# Design review: a minibinder against a family 52 glycosyltransferase

The target was a family 52 glycosyltransferase from the Vibrio harveyi group.

Target sequence: MEKTFLFTQPISDLVTEDGKIELYKEISEKYNITVIKPHPRECTDYTKHFSCLVLDKFIPAEVLISPDDKNVHLYTLNSTSVLNLKEVNDNIQVDLLALDLHDFLTQWKTDKNLK

Starting binder sequence: DEKEEKQFNLIWDNFKKRIKYLAKKKGKSDDDLSDETIKRVVNKAKKAYEKGQGLEIDDDDDDDFINELVKSTALVLYYLFKYFSKRLRATLSQ

Predicted structure:
């Protein structure tokens, strides 16, 4: 199985829960996400909205990654905790989609209004 | 359900990959990774989990290869015991 992770974050003080789901659906479609890793502080039930694998939020992504995996891609808005996973496997590709979380979400909300 | 089965299978496949990876590094073949060897690794980690020792594995009576396999997979096995114990038992009873 291809291991393309989306690490979600608790962003409900910046967008609504519906907005959060819409954003993560757009990301999931754009990057072909196969695994969602919820943040432990979130209460969102991603299984109601996504057909891909949703990890239990308390199970660390390390248990799905082996040292010899070749095609592991990790996407997140700006969570730096994903960088620790490169210690497990040097071939992990990590993409931070937002340099500044507030600016990213503000622009995304603006783009939705302009459509 | 189907989503829990998919999550279990991915974690179990990762356990098996880690076992193979360490065996290859030690110059072992796939024949050295018998079902009995795998069950021995899992059972040793299970005893530590059931005693509340977490990832602290008692290694006083097994060879170095078994103990290294347990150490390299202890985190993966911990979460299998915690969240998937019934499925793990079913898989090992085959």
């Amino acid at each position: 199985m291809e291991k393309t992770f989306l690490f979600t974050q608790p962003i409900s003080d910046l967008v609504t829960e519906d907005g959060k789901i819409e954003l993560y659906k757009e990301i999931s479609e754009k990057y072909n996400i196969t695994v969602i890793k919820p943040h432990p502080r979130e209460c969102t039930d991603y299984t109601k909205h996504f057909s891909c694998l949703v990890l239990d939020k308390f199970i660390p992504a390390e248990v799905l990654i082996s040292p010899d995996d070749k095609n592991v891609h990790l996407y997140t808005l700006n969570s730096t905790s994903v960088l620790n996973l490169k210690e497990v496997n040097d071939n992990i590709q990590v993409d931070l989609l937002a340099l500044d979380l507030h600016d990213f979400l503000t622009q995304w909300k603006t783009d939705k209004n302009l459509k | 359900d189907e989503k829990e089965e998919k999550q279990f299978n991915l974690i179990w496949d990762n356990f098996k990959k880690r076992i193979k990876y360490l065996a290859k590094k030690k110059g072992k073949s796939d024949d050295d990774l018998s079902d009995e060897t795998i069950k021995r690794v899992v059972n040793k980690a299970k005893k530590a989990y059931e005693k509340g020792q977490g990832l602290e594995i008692d290694d006083d009576d097994d060879d170095d290869f078994i103990n290294e396999l347990v150490k390299s997979t202890a985190l993966v096995l911990y979460y299998l015991f915690k969240y998937f114990s019934k499925r793990l038992r079913a898989t090992l009873s085959q």

All structures and binding outcomes described here were computational predictions, not measurements.

## Candidate 1

The starting binder, serving as the template, received glycine in place of Asn14, proline in place of Lys17 and serine in place of Tyr21. The verdict was greatly reduced predicted binding.

In the template, these helix 1 residues lay along target Val63 to Asp69, with Asn14 hydrogen-bonding to backbone and Lys17 forming a salt bridge. The candidate could not be placed reliably on the target. Glycine and proline both tend to destabilize helices, but this combination isolated neither.

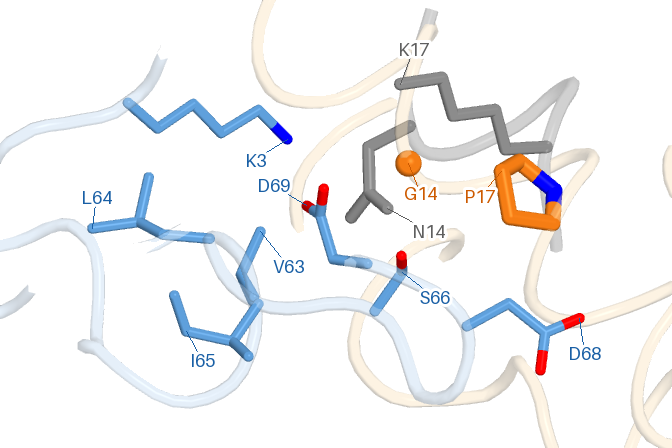
Glycine and proline in place of binder Asn14 and Lys17 (old side chains gray, new orange), with target residues including Val63, Ser66 and Asp69 in blue. These views use one predicted model apiece and draw its polar contacts as dashes; the text counts only contacts that most of the models share.

## Candidate 2

For valine in place of binder Ile11, the call was that predicted binding was sharply down.

From helix 1, isoleucine had rested against a hydrophobic patch formed by target Ile59, Val63 and Leu64. With valine, no dependable complex emerged. Since valine is only one carbon smaller, this position probably required a closely matched shape.

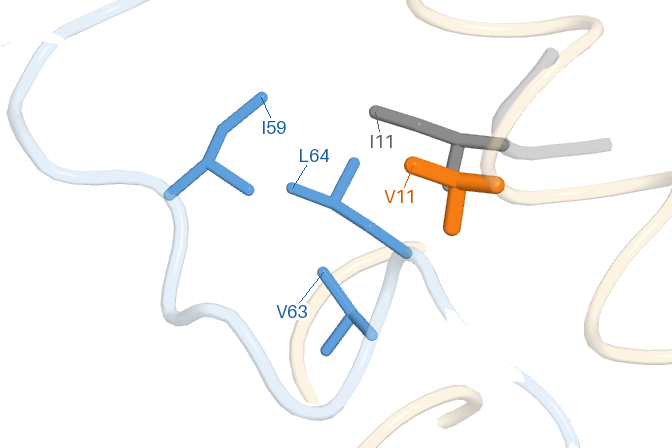
Valine in place of binder Ile11, beside target Ile59, Val63 and Leu64.

## Candidate 3

Introducing proline in place of binder Lys17 on its own brought a steep decline in predicted binding.

The lysine had touched target Ser66 and paired with target Asp69, though it also sat near the like charge of target Lys3. The candidate's placement was uncertain. Proline lacks both the charge and the backbone hydrogen that a helix needs, so either loss could have been responsible.

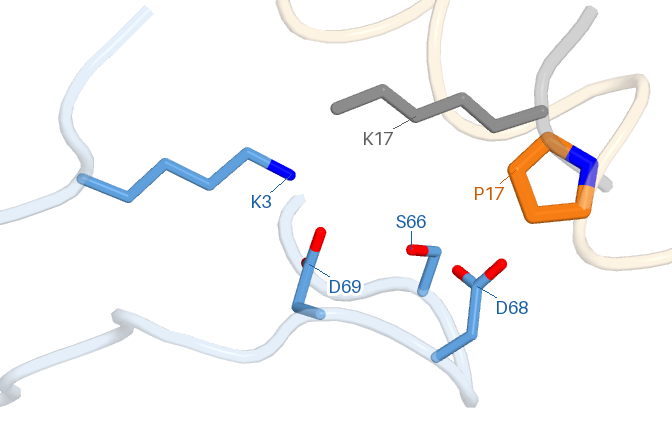
Proline in place of binder Lys17, near target Lys3, Ser66, Asp68 and Asp69.

## Candidate 4

The verdict on threonine in place of binder Asn14 was greatly improved predicted binding, and this candidate became the template.

Asparagine had hydrogen-bonded to the backbone of target Val63, Ile65 and Ser66. Threonine kept the bond to Val63 and nestled against Val63 and Leu64. Its compact, partly nonpolar side chain may have suited the edge of the hydrophobic patch well enough to outweigh the lost hydrogen bonds.

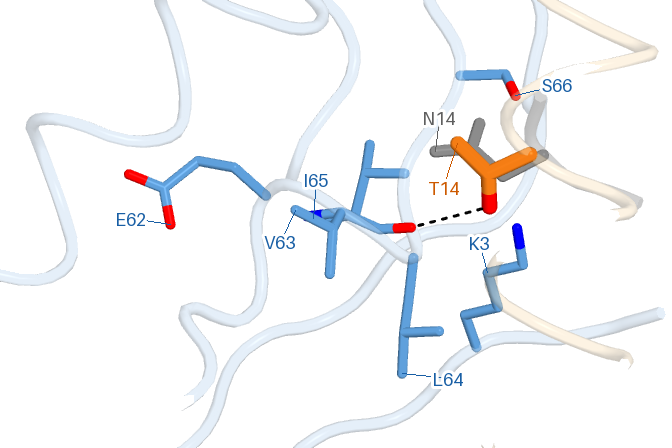
Threonine in place of binder Asn14, with target Lys3 and Glu62 through Ser66.

## Candidate 5

For serine in place of binder Asp1 and leucine in place of binder Phe15, the call was that predicted binding was down.

Neither position, in the terminal loop and helix 1 respectively, touched the target steadily before or after. Binder Arg18 gained a contact with target Ser66, so the contacts did not explain the decline.

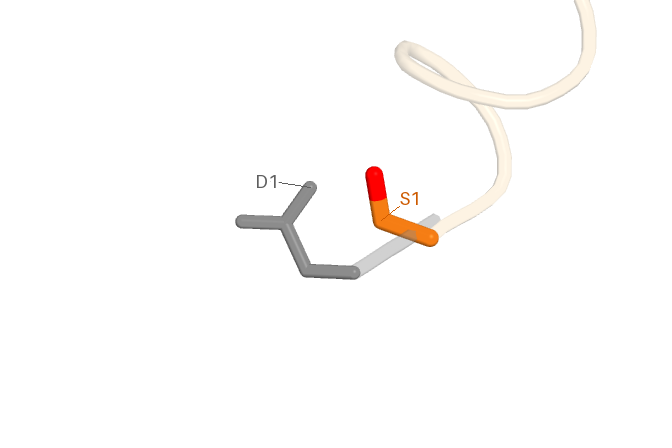
Serine in place of binder Asp1, with no target residue close enough to show.

## Candidate 6

Putting histidine in place of binder Leu75 produced a large decline in modelled binding.

This helix 3 leucine had leaned on target Val63, whereas histidine hydrogen-bonded to target Glu62 instead. An exposed polar bond, which competes with water, was probably poor compensation for nonpolar cover over the valine.

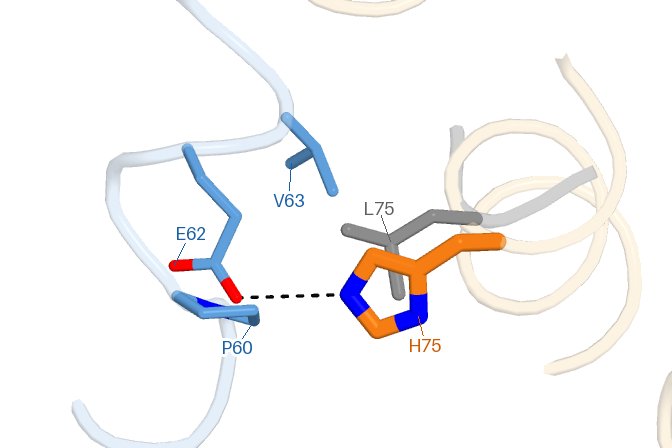
Histidine in place of binder Leu75, facing target Pro60, Glu62 and Val63.

## Candidate 7

The binder received leucine in place of Ile11, serine in place of Lys17 and valine in place of Tyr79. The verdict was severely reduced predicted binding.

In the template, Ile11 met target Val63 and Leu64, Lys17 paired with target Asp69, and Tyr79 on helix 3 covered target Ile59, Pro60 and Val63. The candidate had no trustworthy bound arrangement. Hydrophobic shape and charge had changed together, so their effects could not be separated.

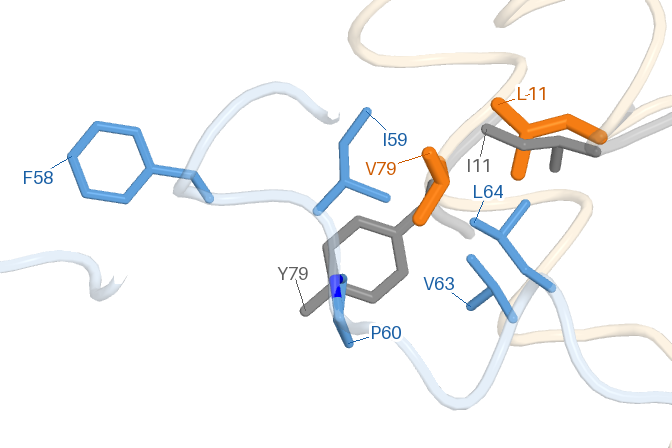
Valine and leucine in place of binder Tyr79 and Ile11, near target Ile59, Pro60, Val63 and Leu64.

## Candidate 8

With leucine in place of binder Ile11 and histidine in place of binder Leu75, the call was that computed binding was far down.

Leucine still reached target Val63 and Leu64, while histidine bonded to target Glu62 and touched Val63. The retained contacts gave little sign of a problem, but the histidine alone had already sufficed for a large predicted loss.

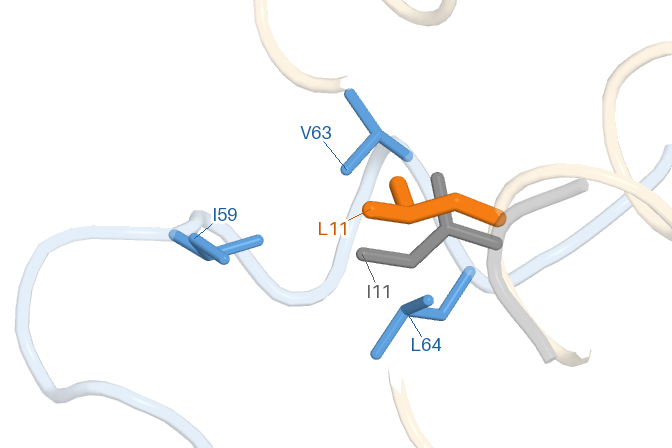
Leucine in place of binder Ile11, beside target Ile59, Val63 and Leu64.

## Candidate 9

Giving the binder leucine in place of Lys17, phenylalanine in place of Tyr21 and arginine in place of Tyr79 led to a steep decline in predicted binding.

No reliable complex was obtained. The substitutions removed the charge paired with target Asp69, took the hydroxyl from the ring beside target Pro67 and Asp68, and put a charge where tyrosine had covered target Ile59, Pro60 and Val63. Arginine seemed ill suited to that nonpolar surface, although it was not tested alone.

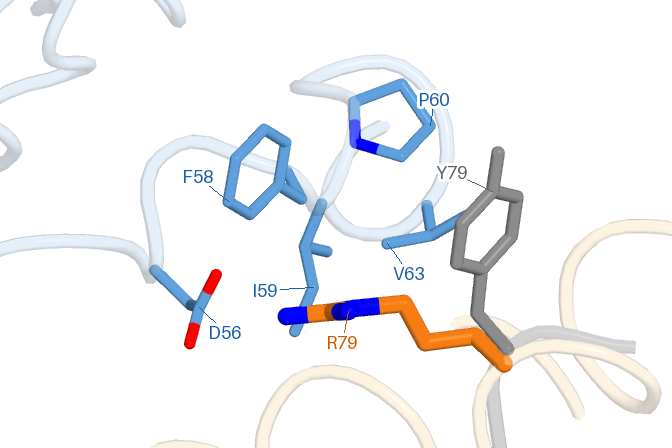
Arginine in place of binder Tyr79, overlaid on the template's pose near target Ile59, Pro60 and Val63.

## Candidate 10

The verdict on leucine in place of binder Ile11 and isoleucine in place of binder Arg18 was much weaker predicted binding.

Arginine had reached from helix 1 to the backbone of target Glu62 and Ile65, making hydrogen bonds that an isoleucine side chain cannot. The candidate's position on the target was unresolved, and the accompanying change opposite target Val63 and Leu64 obscured the arginine's own importance.

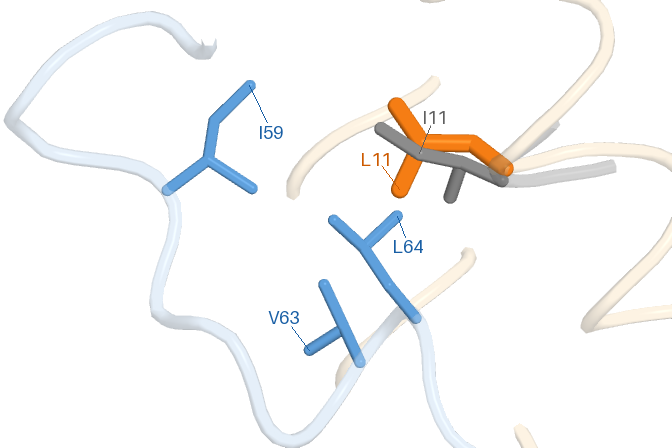
Leucine in place of binder Ile11, with target Ile59, Val63 and Leu64.

## Candidate 11

For phenylalanine in place of both Leu10 and Tyr21 in binder helix 1, the call was that predicted binding was heavily down.

Leucine had only grazed target Met1, Leu53 and Leu64, whereas phenylalanine pressed against them and reached target Lys3 and Val35. The ring at binder position 21 stayed against target Pro67 and Asp68. Broader contact therefore did not ensure improvement, perhaps because of crowding at position 10 or the missing tyrosine hydroxyl.

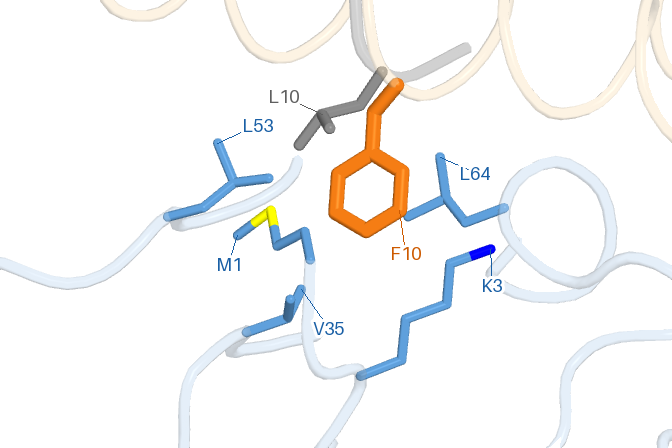
Phenylalanine in place of binder Leu10, among target Met1, Lys3, Val35, Leu53 and Leu64.

## Candidate 12

Introducing arginine in place of binder Lys24 gave no appreciable shift in predicted binding, and the template was retained.

This helix 1 lysine had made no lasting contact, while arginine formed a salt bridge with target Asp68. The pair lay at the rim of the interface, where screening by water may have limited its value.

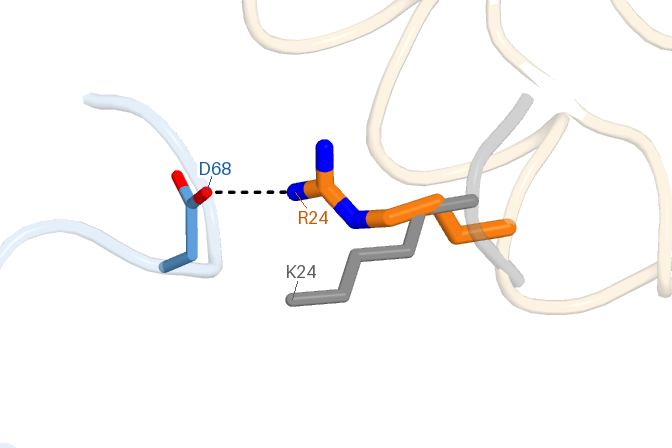
Arginine in place of binder Lys24, beside target Asp68.

## Candidate 13

The verdict on arginine in place of binder Gln7 and tryptophan in place of binder Tyr79 was greatly reduced modelled binding.

Glutamine, on helix 1, had lain against target Leu55 and bonded to the backbone of target Asp56. Tyrosine had covered target Ile59, Pro60 and Val63. Either bulkier replacement might have obstructed the fit, but there was no credible complex in which to check.

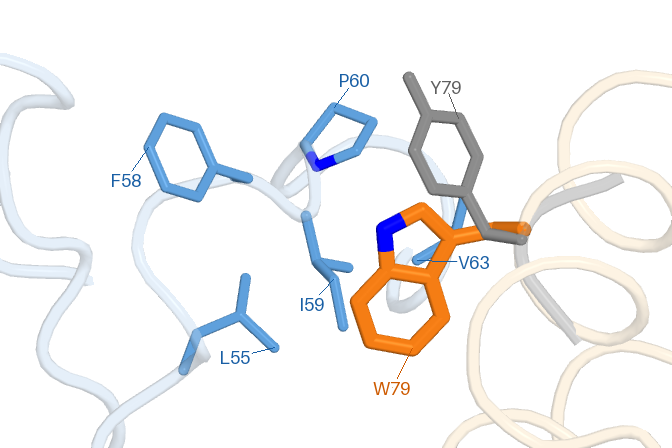
Tryptophan in place of binder Tyr79, overlaid on the template's pose near target Phe58, Ile59, Pro60 and Val63.

## Candidate 14

For leucine in place of binder Ile11 alone, the call was that predicted binding was sharply down.

Isoleucine had contacted target Val63 and Leu64, and moving its branch point left the binder without a reliable placement. Together with the valine result, this suggested a need for isoleucine's particular shape. The substitution could also have accounted for the losses in candidates 7, 8 and 10, which thus said little about their other changes.

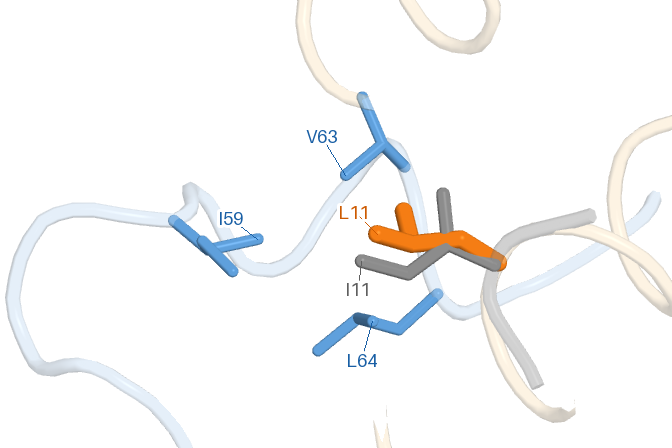
Leucine in place of binder Ile11, opposite target Ile59, Val63 and Leu64.

## Candidate 15

Giving the binder asparagine in place of Lys3, proline in place of Leu55 and valine in place of Tyr79 brought an improvement in predicted binding. All three entered the template.

Unlike the lysine, asparagine engaged target Val54 from the start of helix 1 and bonded to its backbone. The loop proline, like the leucine before it, made no steady contact. Valine kept target Ile59 and Val63 but gave up Pro60, which binder Leu75 picked up, while binder Gln7 gained target Leu53. The new hydrogen bond, the smaller side chain or a stiffer loop could each have helped.

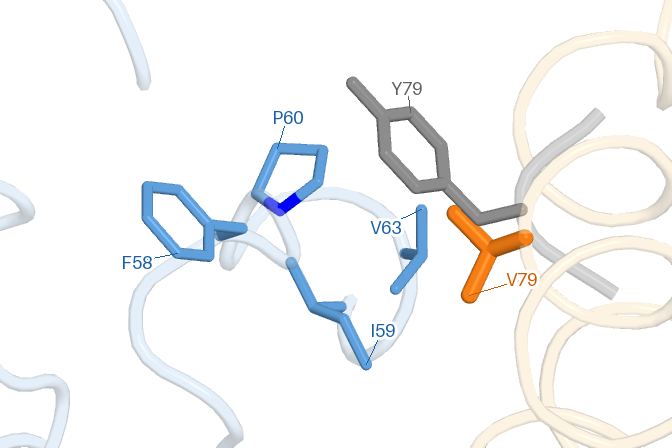
Valine in place of binder Tyr79, near target Phe58, Ile59, Pro60 and Val63.

## Candidate 16

The verdict on valine in place of binder Leu10 and methionine in place of binder Leu75 was essentially unchanged predicted binding, and neither was carried forward.

Valine kept target Met1 and Leu64 and added Leu53, while methionine kept target Pro60 and Val63 but lost Glu62. Binder Lys6 gained a hydrogen bond to the backbone of target Ser51 as binder Thr14 lost its bond to target Val63. Both positions appeared to tolerate these nonpolar alternatives, though opposing effects may have cancelled.

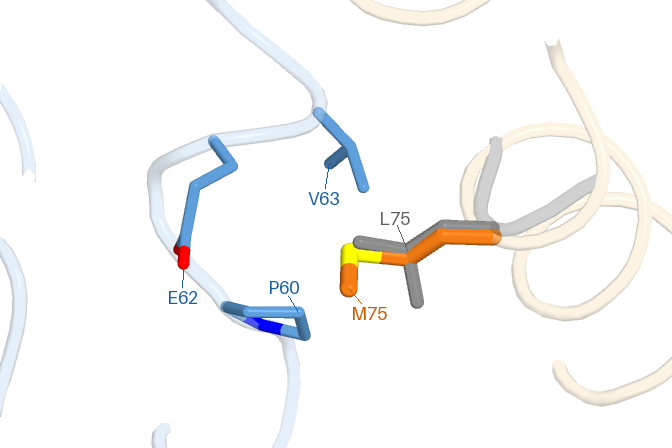
Methionine in place of binder Leu75, facing target Pro60, Glu62 and Val63.

## Candidate 17

For tyrosine in place of binder Leu22 and alanine in place of binder Val76, the call was that predicted binding was up. Both were kept.

Tyrosine reached from helix 1 to target Pro67, where leucine had made no steady contact. On helix 3, alanine only brushed target Val63, which valine had met more fully. Binder Lys6, Leu10 and Ile11 gained contacts with target Ser51, Leu53 and Ile59 respectively, while binder Thr14 let go of target Val63. Aromatic rings pair well with proline, and alanine may have allowed the helices to resettle, but neither effect was isolated.

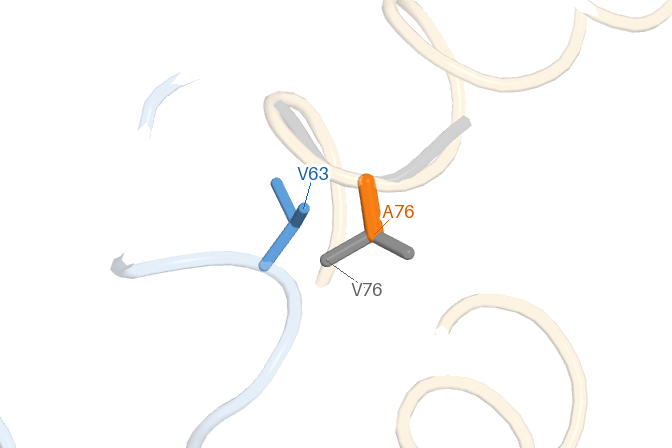
Alanine in place of binder Val76, beside target Val63.

## The resulting design

Candidate 17 was the best overall, with a confidently modelled interface and far better predicted binding than the start. Its new residues were Asn3, Thr14, Tyr22, Pro55, Ala76 and Val79.

Final binder sequence: DENEEKQFNLIWDTFKKRIKYYAKKKGKSDDDLSDETIKRVVNKAKKAYEKGQGPEIDDDDDDDFINELVKSTALALYVLFKYFSKRLRATLSQ

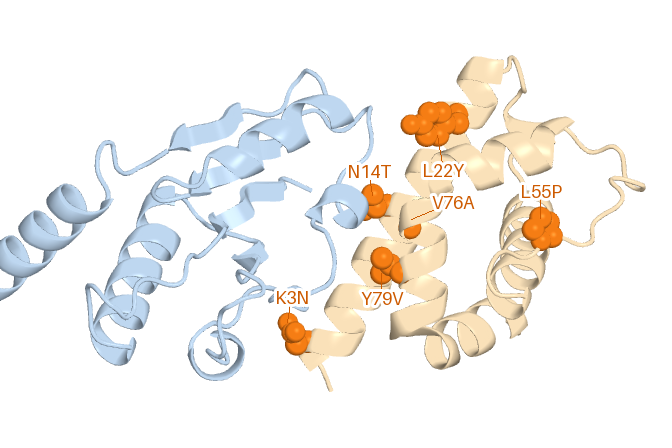
The final complex, with the target pale blue, the binder pale orange and side chains that differ from the start as orange spheres.

## What the predictions favored

The predictions favored closely fitted nonpolar side chains over target Ile59, Pro60, Val63 and Leu64. Binder position 11 preferred isoleucine, and position 75 took leucine or, in a paired substitution, methionine. Binder Val79 joined this cover, as did the untested Tyr83 and Phe84. At its edge, threonine at binder position 14 gave the only gain traced to a single substitution.

On one flank, binder Asn3, Lys6 and Gln7 offered polar groups to the backbone of target Val54, Ser51 and Asp56, beside an aliphatic residue at binder position 10. On the other, binder Lys17 paired with target Asp69, binder Arg18 bonded to target backbone, and binder Tyr21 and Tyr22 set their rings against target Pro67. These roles rested mainly on modelled contacts and combined substitutions.

The predictions most clearly disfavored valine or leucine at binder position 11, proline at 17 and histidine at 75. Phenylalanine at 10 and arginine or tryptophan at 79 were also suspect, although tested only alongside other changes. Preserving the shape of the hydrophobic center and the continuity of helix 1 appeared to matter more than adding bulk or a peripheral salt bridge.